User: What chemical problem does this site on a Streptomycetaceae type II toxin-antitoxin RelE/ParE family toxin pose for a 77-residue minibinder?

Target: MSYRVQSLWQVQQKIKSLSAEGQSAYASLTRSLASDPWHVGNPTRSKNIRISGFFELYEATFQIEETHVTVTIIEVR

Starting binder: SEEAKRFAKNLTPSEVRILARTLGTYVRDMDPKEDNEEDDEFAYYLIEILDEAVKIHPEFKKKFDKIKKKYEEKKAQ

This is the structural model for those sequences.
Amino acid sequence: MSYRVQSLWQVQQKIKSLSAEGQSAYASLTRSLASDPWHVGNPTRSKNIRISGFFELYEATFQIEETHVTVTIIEVR
Amino acid sequence: SEEAKRFAKNLTPSEVRILARTLGTYVRDMDPKEDNEEDDEFAYYLIEILDEAVKIHPEFKKKFDKIKKKYEEKKAQ
Repeated sequence: MSYRVQSLWQVQQKIKSLSAEGQSAYASLTRSLASDPWHVGNPTRSKNIRISGFFELYEATFQIEETHVTVTIIEVR
Repeated sequence: SEEAKRFAKNLTPSEVRILARTLGTYVRDMDPKEDNEEDDEFAYYLIEILDEAVKIHPEFKKKFDKIKKKYEEKKAQ
């Protein structure tokens, strides 16, 4: 079962500002999220909202919505 | 803030809906008896953006106001 991975516009702009290596690492993160987001990163107090590092000190916050089989990347910091 | 206004201008209605759901989930899972300032930072991040977003997409204002009221009630004990 594969999740649809989407991101907010501001996240997309942040990713575009990264080096080619950073963008490649982000692509790897999105593939992992599509495959099994429950094993990516660590949960917040909300089990459906998780945080994962993917490149240097950059971290992505994402929400898993099982009813829509979707992962949405909300923030990259 | 000016960053929140800029962010909100670039949100689609679907993205505003996602952010509102994310905040709603996060507020639902808050335990007011736990003193957790890190959780407040993420909630404030979302609230700041949504305050501006509902000015542009007023169809989400009622849902956002309800969630924001619940957040404030939990913070007050």

Advisor: The binder has to cover greasy side chains while accommodating the polar groups among them. The target presents L8, W9, I49 and I74 alongside S46, Q63 and the charged R45, E65 and R77, and any polar group stripped of water needs a new partner. Structures and binding outcomes here are computed, with no experimental measurements behind them.

User: Take each substitution as made on the parent, the best binder so far. Would binding be better or worse after T to Q at position 22?

Advisor: Worse, the prediction suggests. In the binder's second helix, T22 rests against target Q63 and hydrogen-bonds to it. Glutamine can also hydrogen-bond, but may be too long here. This candidate cannot be placed reliably on the target, so its contacts are unknown. T22 stays.

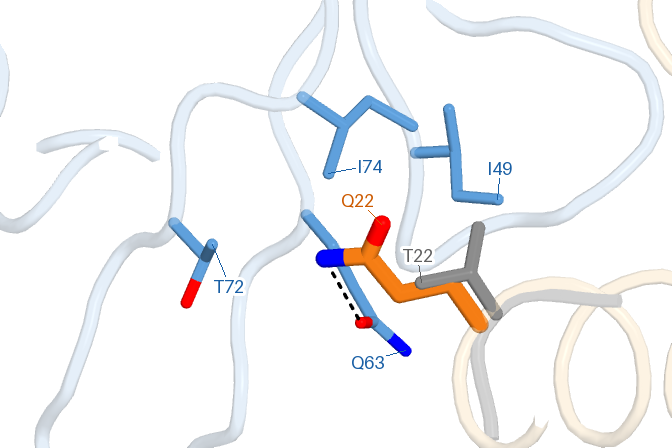
T to Q at position 22, with the old side chain gray, the new one orange and target I49, Q63, T72 and I74 blue. The close-ups each come from a single predicted structure, whose polar contacts are dashed; the text counts only contacts that most of the models share.

User: Is the interaction likely to be reinforced by F to L at position 42?

Advisor: Yes, it is predicted to be greatly reinforced, and this candidate becomes the parent. Both side chains touch target T61 from the third helix, while binder T25 gains contact with target I49. Leucine may let this particular binder settle differently, though the contacts at position 42 do not explain the gain.

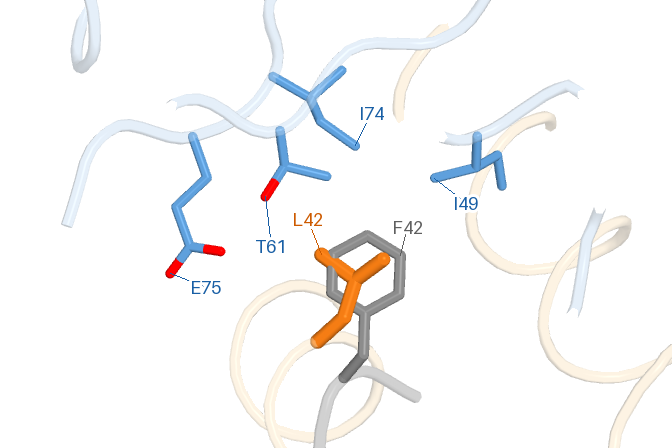
F to L at position 42, with target I49, T61, I74 and E75.

User: How does T to N at position 22 affect the thermodynamic favourability of binding?

Advisor: It goes down sharply in the prediction. The parent's T22 hydrogen-bonds to target Q63 and also lies against I74, whereas the asparagine candidate has no dependable bound arrangement. Asparagine is polar but lacks threonine's methyl group and branching near the backbone, which probably suit this partly greasy spot. The parent stands.

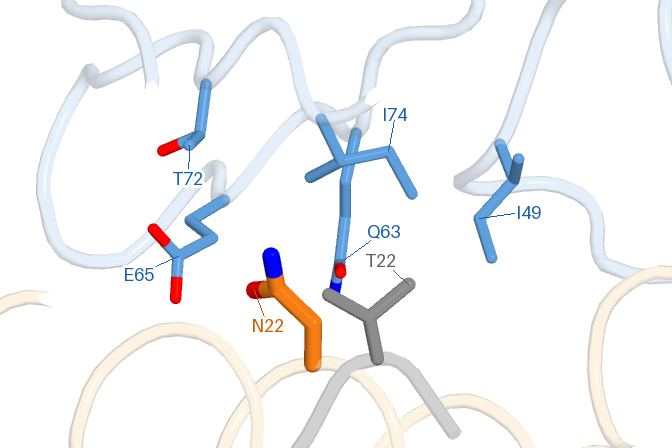
T to N at position 22, with target I49, Q63, E65, T72 and I74.

User: True or false: Y to Q at position 45 changes binding very little.

Advisor: False; predicted binding deteriorates badly. From the third helix, binder Y45 lies against target E75 and hydrogen-bonds to target Q10 and the I74 backbone. Glutamine only grazes target E75 and R77, and contacts shift elsewhere. It seems unable to replace a broad ring that holds a hydroxyl at a distance, so Y45 is kept.

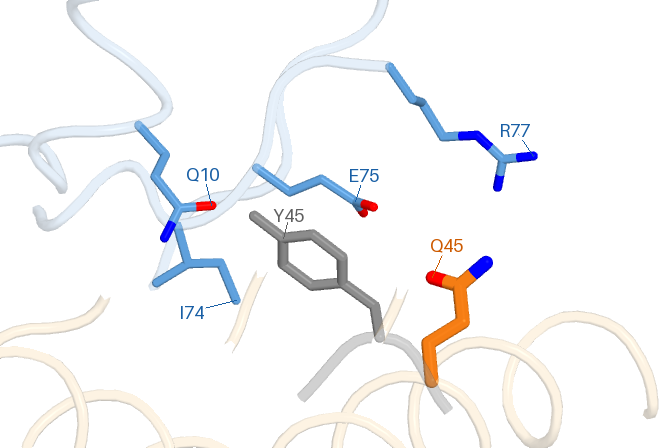
Y to Q at position 45, with target Q10, I74, E75 and R77.

User: How does E to L at position 41 alter recognition of the target?

Advisor: Modelled recognition worsens greatly. Binder E41, in the third helix, forms a salt bridge with target R77, while uncharged leucine finds no lasting partner. Binder Y45 also loses its hydrogen bonds, suggesting that the charge pair helps position this helix. E41 remains.

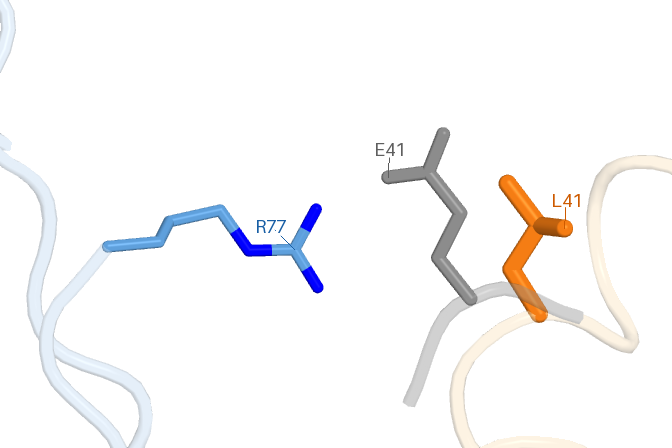
E to L at position 41, with target R77.

User: Describe how the candidate with D to E at position 29 binds compared with the parent.

Advisor: It is expected to bind more weakly. Binder D29, in the second helix, touches and hydrogen-bonds to target S46. The longer glutamate keeps that link and adds hydrogen bonds to target N48 and the backbone of K47 and N48. However, binder Y45 loses its hydrogen bonds and binder F7 leaves target W9. The added reach may cost fit elsewhere, and D29 stays.

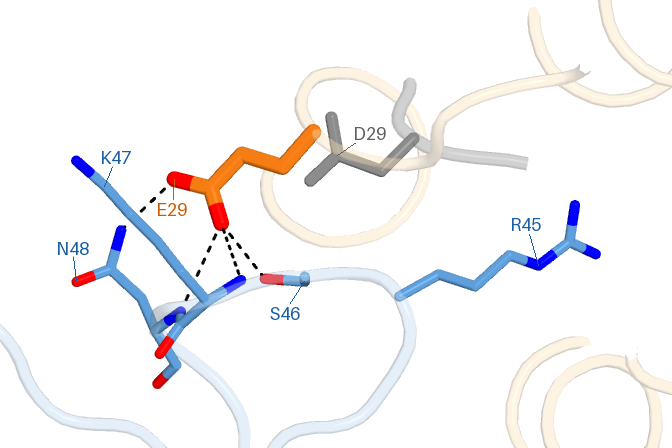
D to E at position 29, with target R45, S46, K47 and N48.

User: Would the binder bind better or worse after E to W at position 34?

Advisor: Worse, according to the prediction. E34, in a binder loop, makes a salt bridge with target R45. With tryptophan, a backbone hydrogen bond takes its place, and binder F7 loses contact with target W9. That bond apparently does not repay the lost charge attraction, so the parent is unchanged.

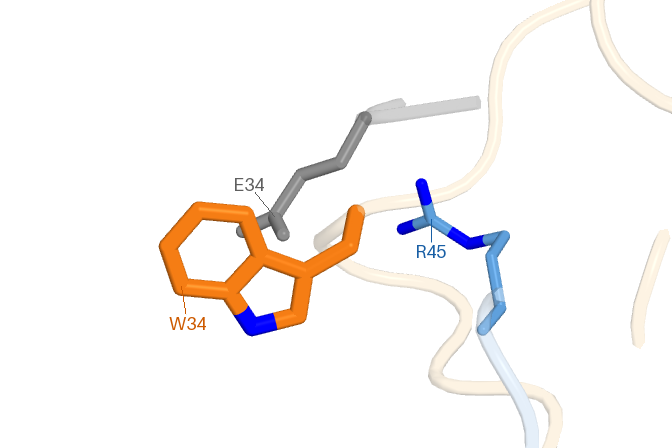
E to W at position 34, with target R45.

User: Is Y to L at position 45 likely to reinforce the interaction?

Advisor: No, it is predicted to undermine it severely. Leucine merely brushes target E75 and cannot make tyrosine's hydrogen bonds to target Q10 and the I74 backbone. Binder L42 also comes away from target T61. Together with the glutamine result, this suggests that neither polarity nor greasiness alone suffices. Tyrosine stays.

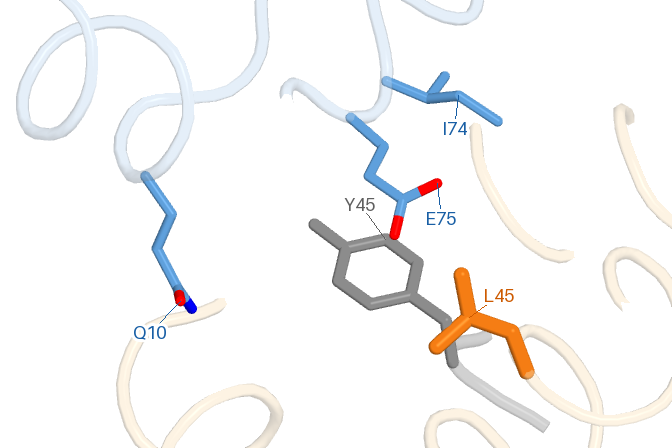
Y to L at position 45, with target Q10, I74 and E75.

User: What happens to the thermodynamic favourability of binding with M to F at position 30?

Advisor: Computed favourability goes up greatly. M30, in the loop after the binder's second helix, has no consistent target contact, but phenylalanine lies against target R45. Binder D40 also gains a salt bridge to that arginine. An aromatic face suits arginine's flat charged group and may steady it for nearby carboxylates. The new parent carries F30 and L42.

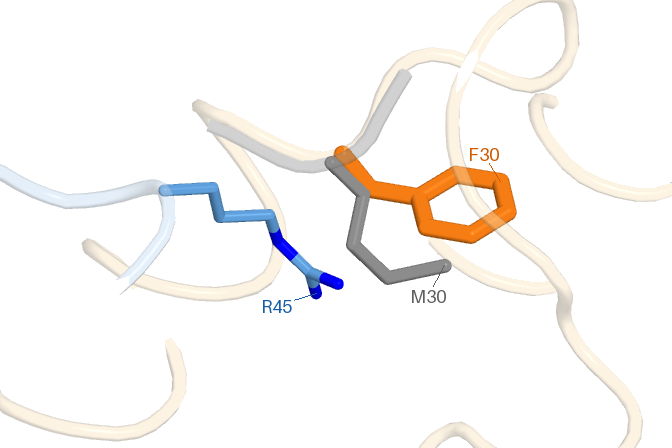
M to F at position 30, with target R45.

User: True or false: D to N at position 29 makes little difference to binding.

Advisor: False; modelled binding deteriorates steeply. The parent's D29 touches target R45 and S46 and hydrogen-bonds to S46. Asparagine is similar in size but neutral, so negative charge near target R45 may matter. That is tentative, because this candidate's position on the target is uncertain. D29 is retained.

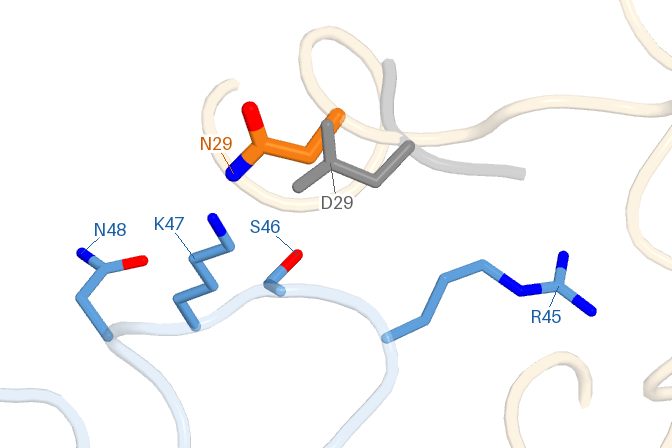
D to N at position 29, with target R45, S46, K47 and N48.

User: How does T to H at position 22 change the way the binder recognises the target?

Advisor: Recognition is predicted to become far worse. Binder T22 now nestles among target I49, Q63 and I74, still hydrogen-bonded to Q63. Histidine yields no trustworthy complex. Its ring may be too bulky, and like glutamine and asparagine it lacks threonine's compact branched shape. T22 is kept.

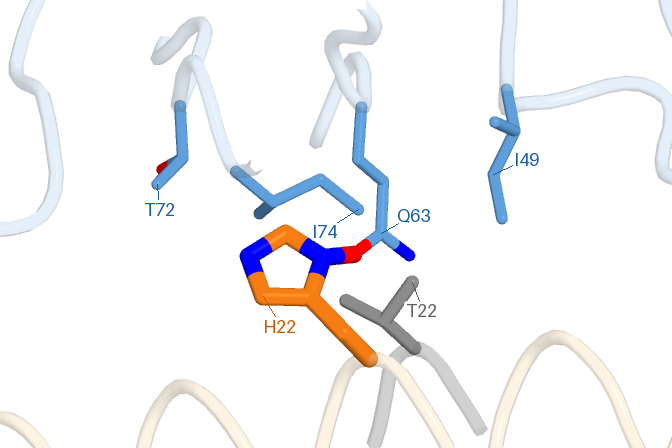
T to H at position 22, with target I49, Q63, T72 and I74.

User: Describe binding with F to I at position 7, relative to the parent.

Advisor: This candidate is predicted to bind more tightly. In the binder's first helix, F7 touches target W9 and Q10, while isoleucine touches only Q10. The smaller side chain may fit more comfortably, but the contacts do not account for the improvement. I7 joins F30 and L42 in the parent.

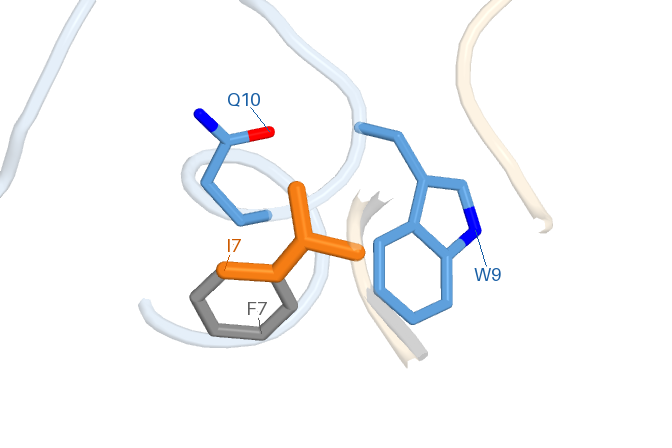
F to I at position 7, with target W9 and Q10.

User: Would binding be better or worse after D to S at position 40?

Advisor: Worse, as modelled. The binder's loop residue D40 pairs with target R45, whereas neutral serine makes no persistent contact. Binder Y26 also loses its hold on target R45 and I49. Binder E38 gains a salt bridge to target R77 but comes near the like charge of target E59. D40 seems to help organise this region, and it stays.

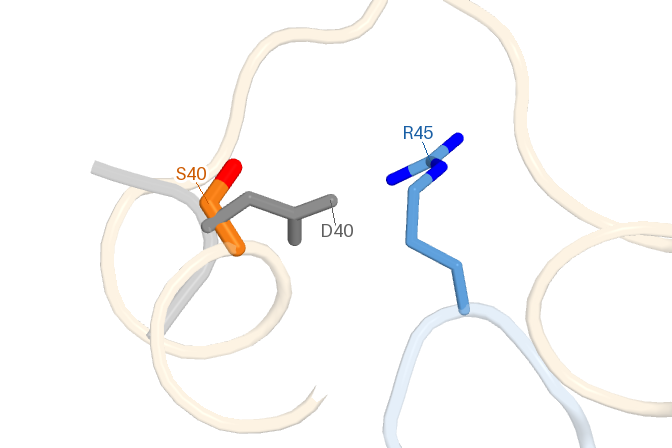
D to S at position 40, with target R45.

User: Is the interaction likely to be reinforced by L to F at position 42?

Advisor: No, the prediction leaves it about as it is. Leucine touches target T61, and phenylalanine also reaches I74 and E75 without clear benefit. Leucine's large earlier advantage therefore seems to depend on the surrounding binder, which now has F30 and I7, though neither can be singled out. The parent keeps L42.

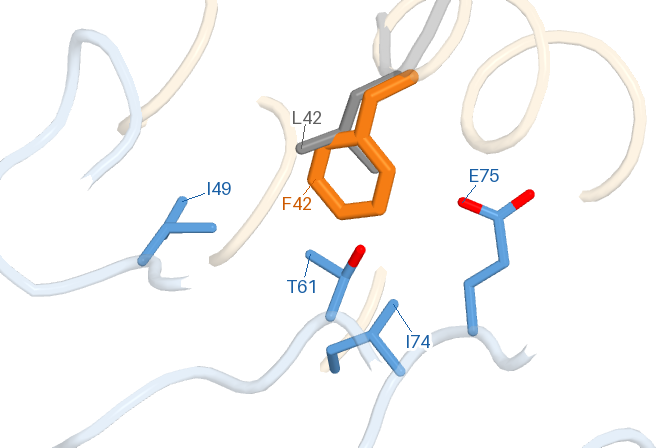
L to F at position 42, with target I49, T61, I74 and E75.

User: How is the thermodynamic favourability of binding affected by E to V at position 15?

Advisor: It is computed to fall a long way. Binder E15, in the second helix, lies along target L8 and hydrogen-bonds to the W9 backbone. Valine scarcely reaches L8, and its side chain cannot hydrogen-bond. Even beside a greasy residue, glutamate's length and polar tip appear valuable. E15 remains.

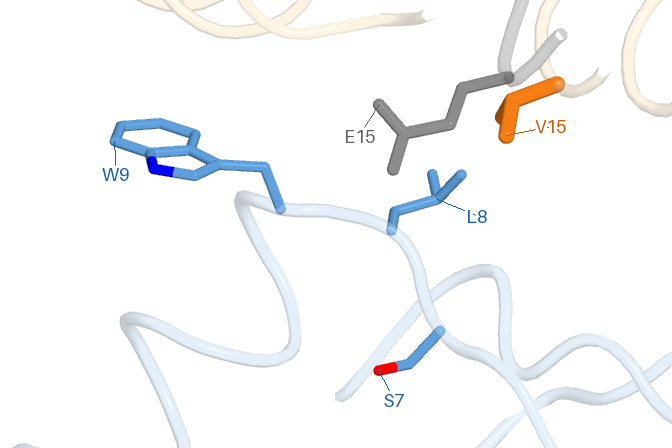
E to V at position 15, with target S7, L8 and W9.

User: True or false: V to D at position 27 hardly changes binding.

Advisor: False; predicted binding deteriorates, so V27 stays. Either side chain only skims target R45 from the second helix, but with aspartate, binder D35 loses its salt bridge to that arginine. The extra charge may disturb the binder's acidic loop without gaining a real partner.

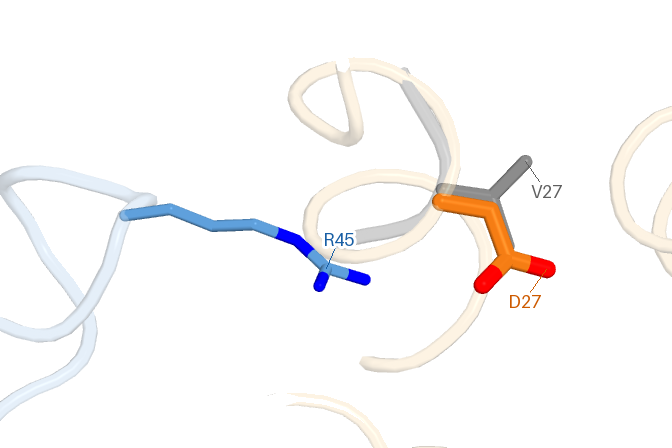
V to D at position 27, with target R45.

User: Which candidate ranks best overall?

Advisor: The one combining F to I at position 7, M to F at position 30 and F to L at position 42. It is predicted to bind far better than the starting binder, with a confidently modelled interface.

Its sequence: SEEAKRIAKNLTPSEVRILARTLGTYVRDFDPKEDNEEDDELAYYLIEILDEAVKIHPEFKKKFDKIKKKYEEKKAQ

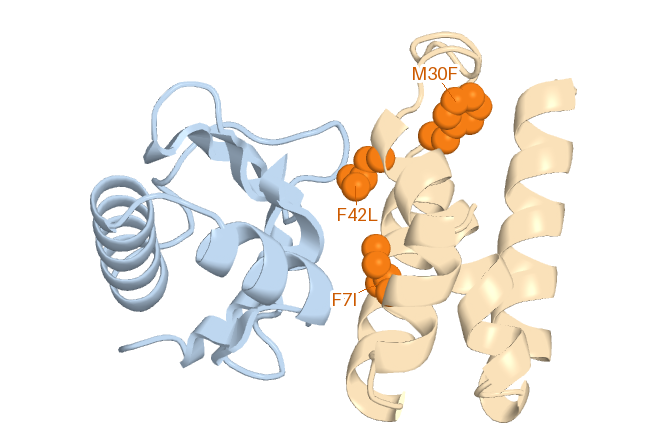
The final complex, with the target pale blue, the binder pale orange and the substituted side chains I7, F30 and L42 as orange spheres.

User: What does this target want from a binder?

Advisor: The predictions favour a second helix with compact T22 against target Q63 and I74, E15 reaching the target's W9 backbone, and short, charged D29 at target S46. Around target R45 they favour aromatic F30 and acidic loop residues such as D40. In the third helix, they favour E41 opposite target R77, and Y45 for both its ring and its hydroxyl. Isoleucine is preferred to phenylalanine at binder position 7, while position 42 accepts leucine or phenylalanine in the final setting.

They argue against giving position 22 a larger polar side chain, lengthening or neutralising binder D29, removing paired charges, replacing binder E15 or Y45 with shorter side chains, and adding an acid at position 27. Additional contacts alone do not guarantee better predicted binding, especially when hydrogen bonds elsewhere are lost.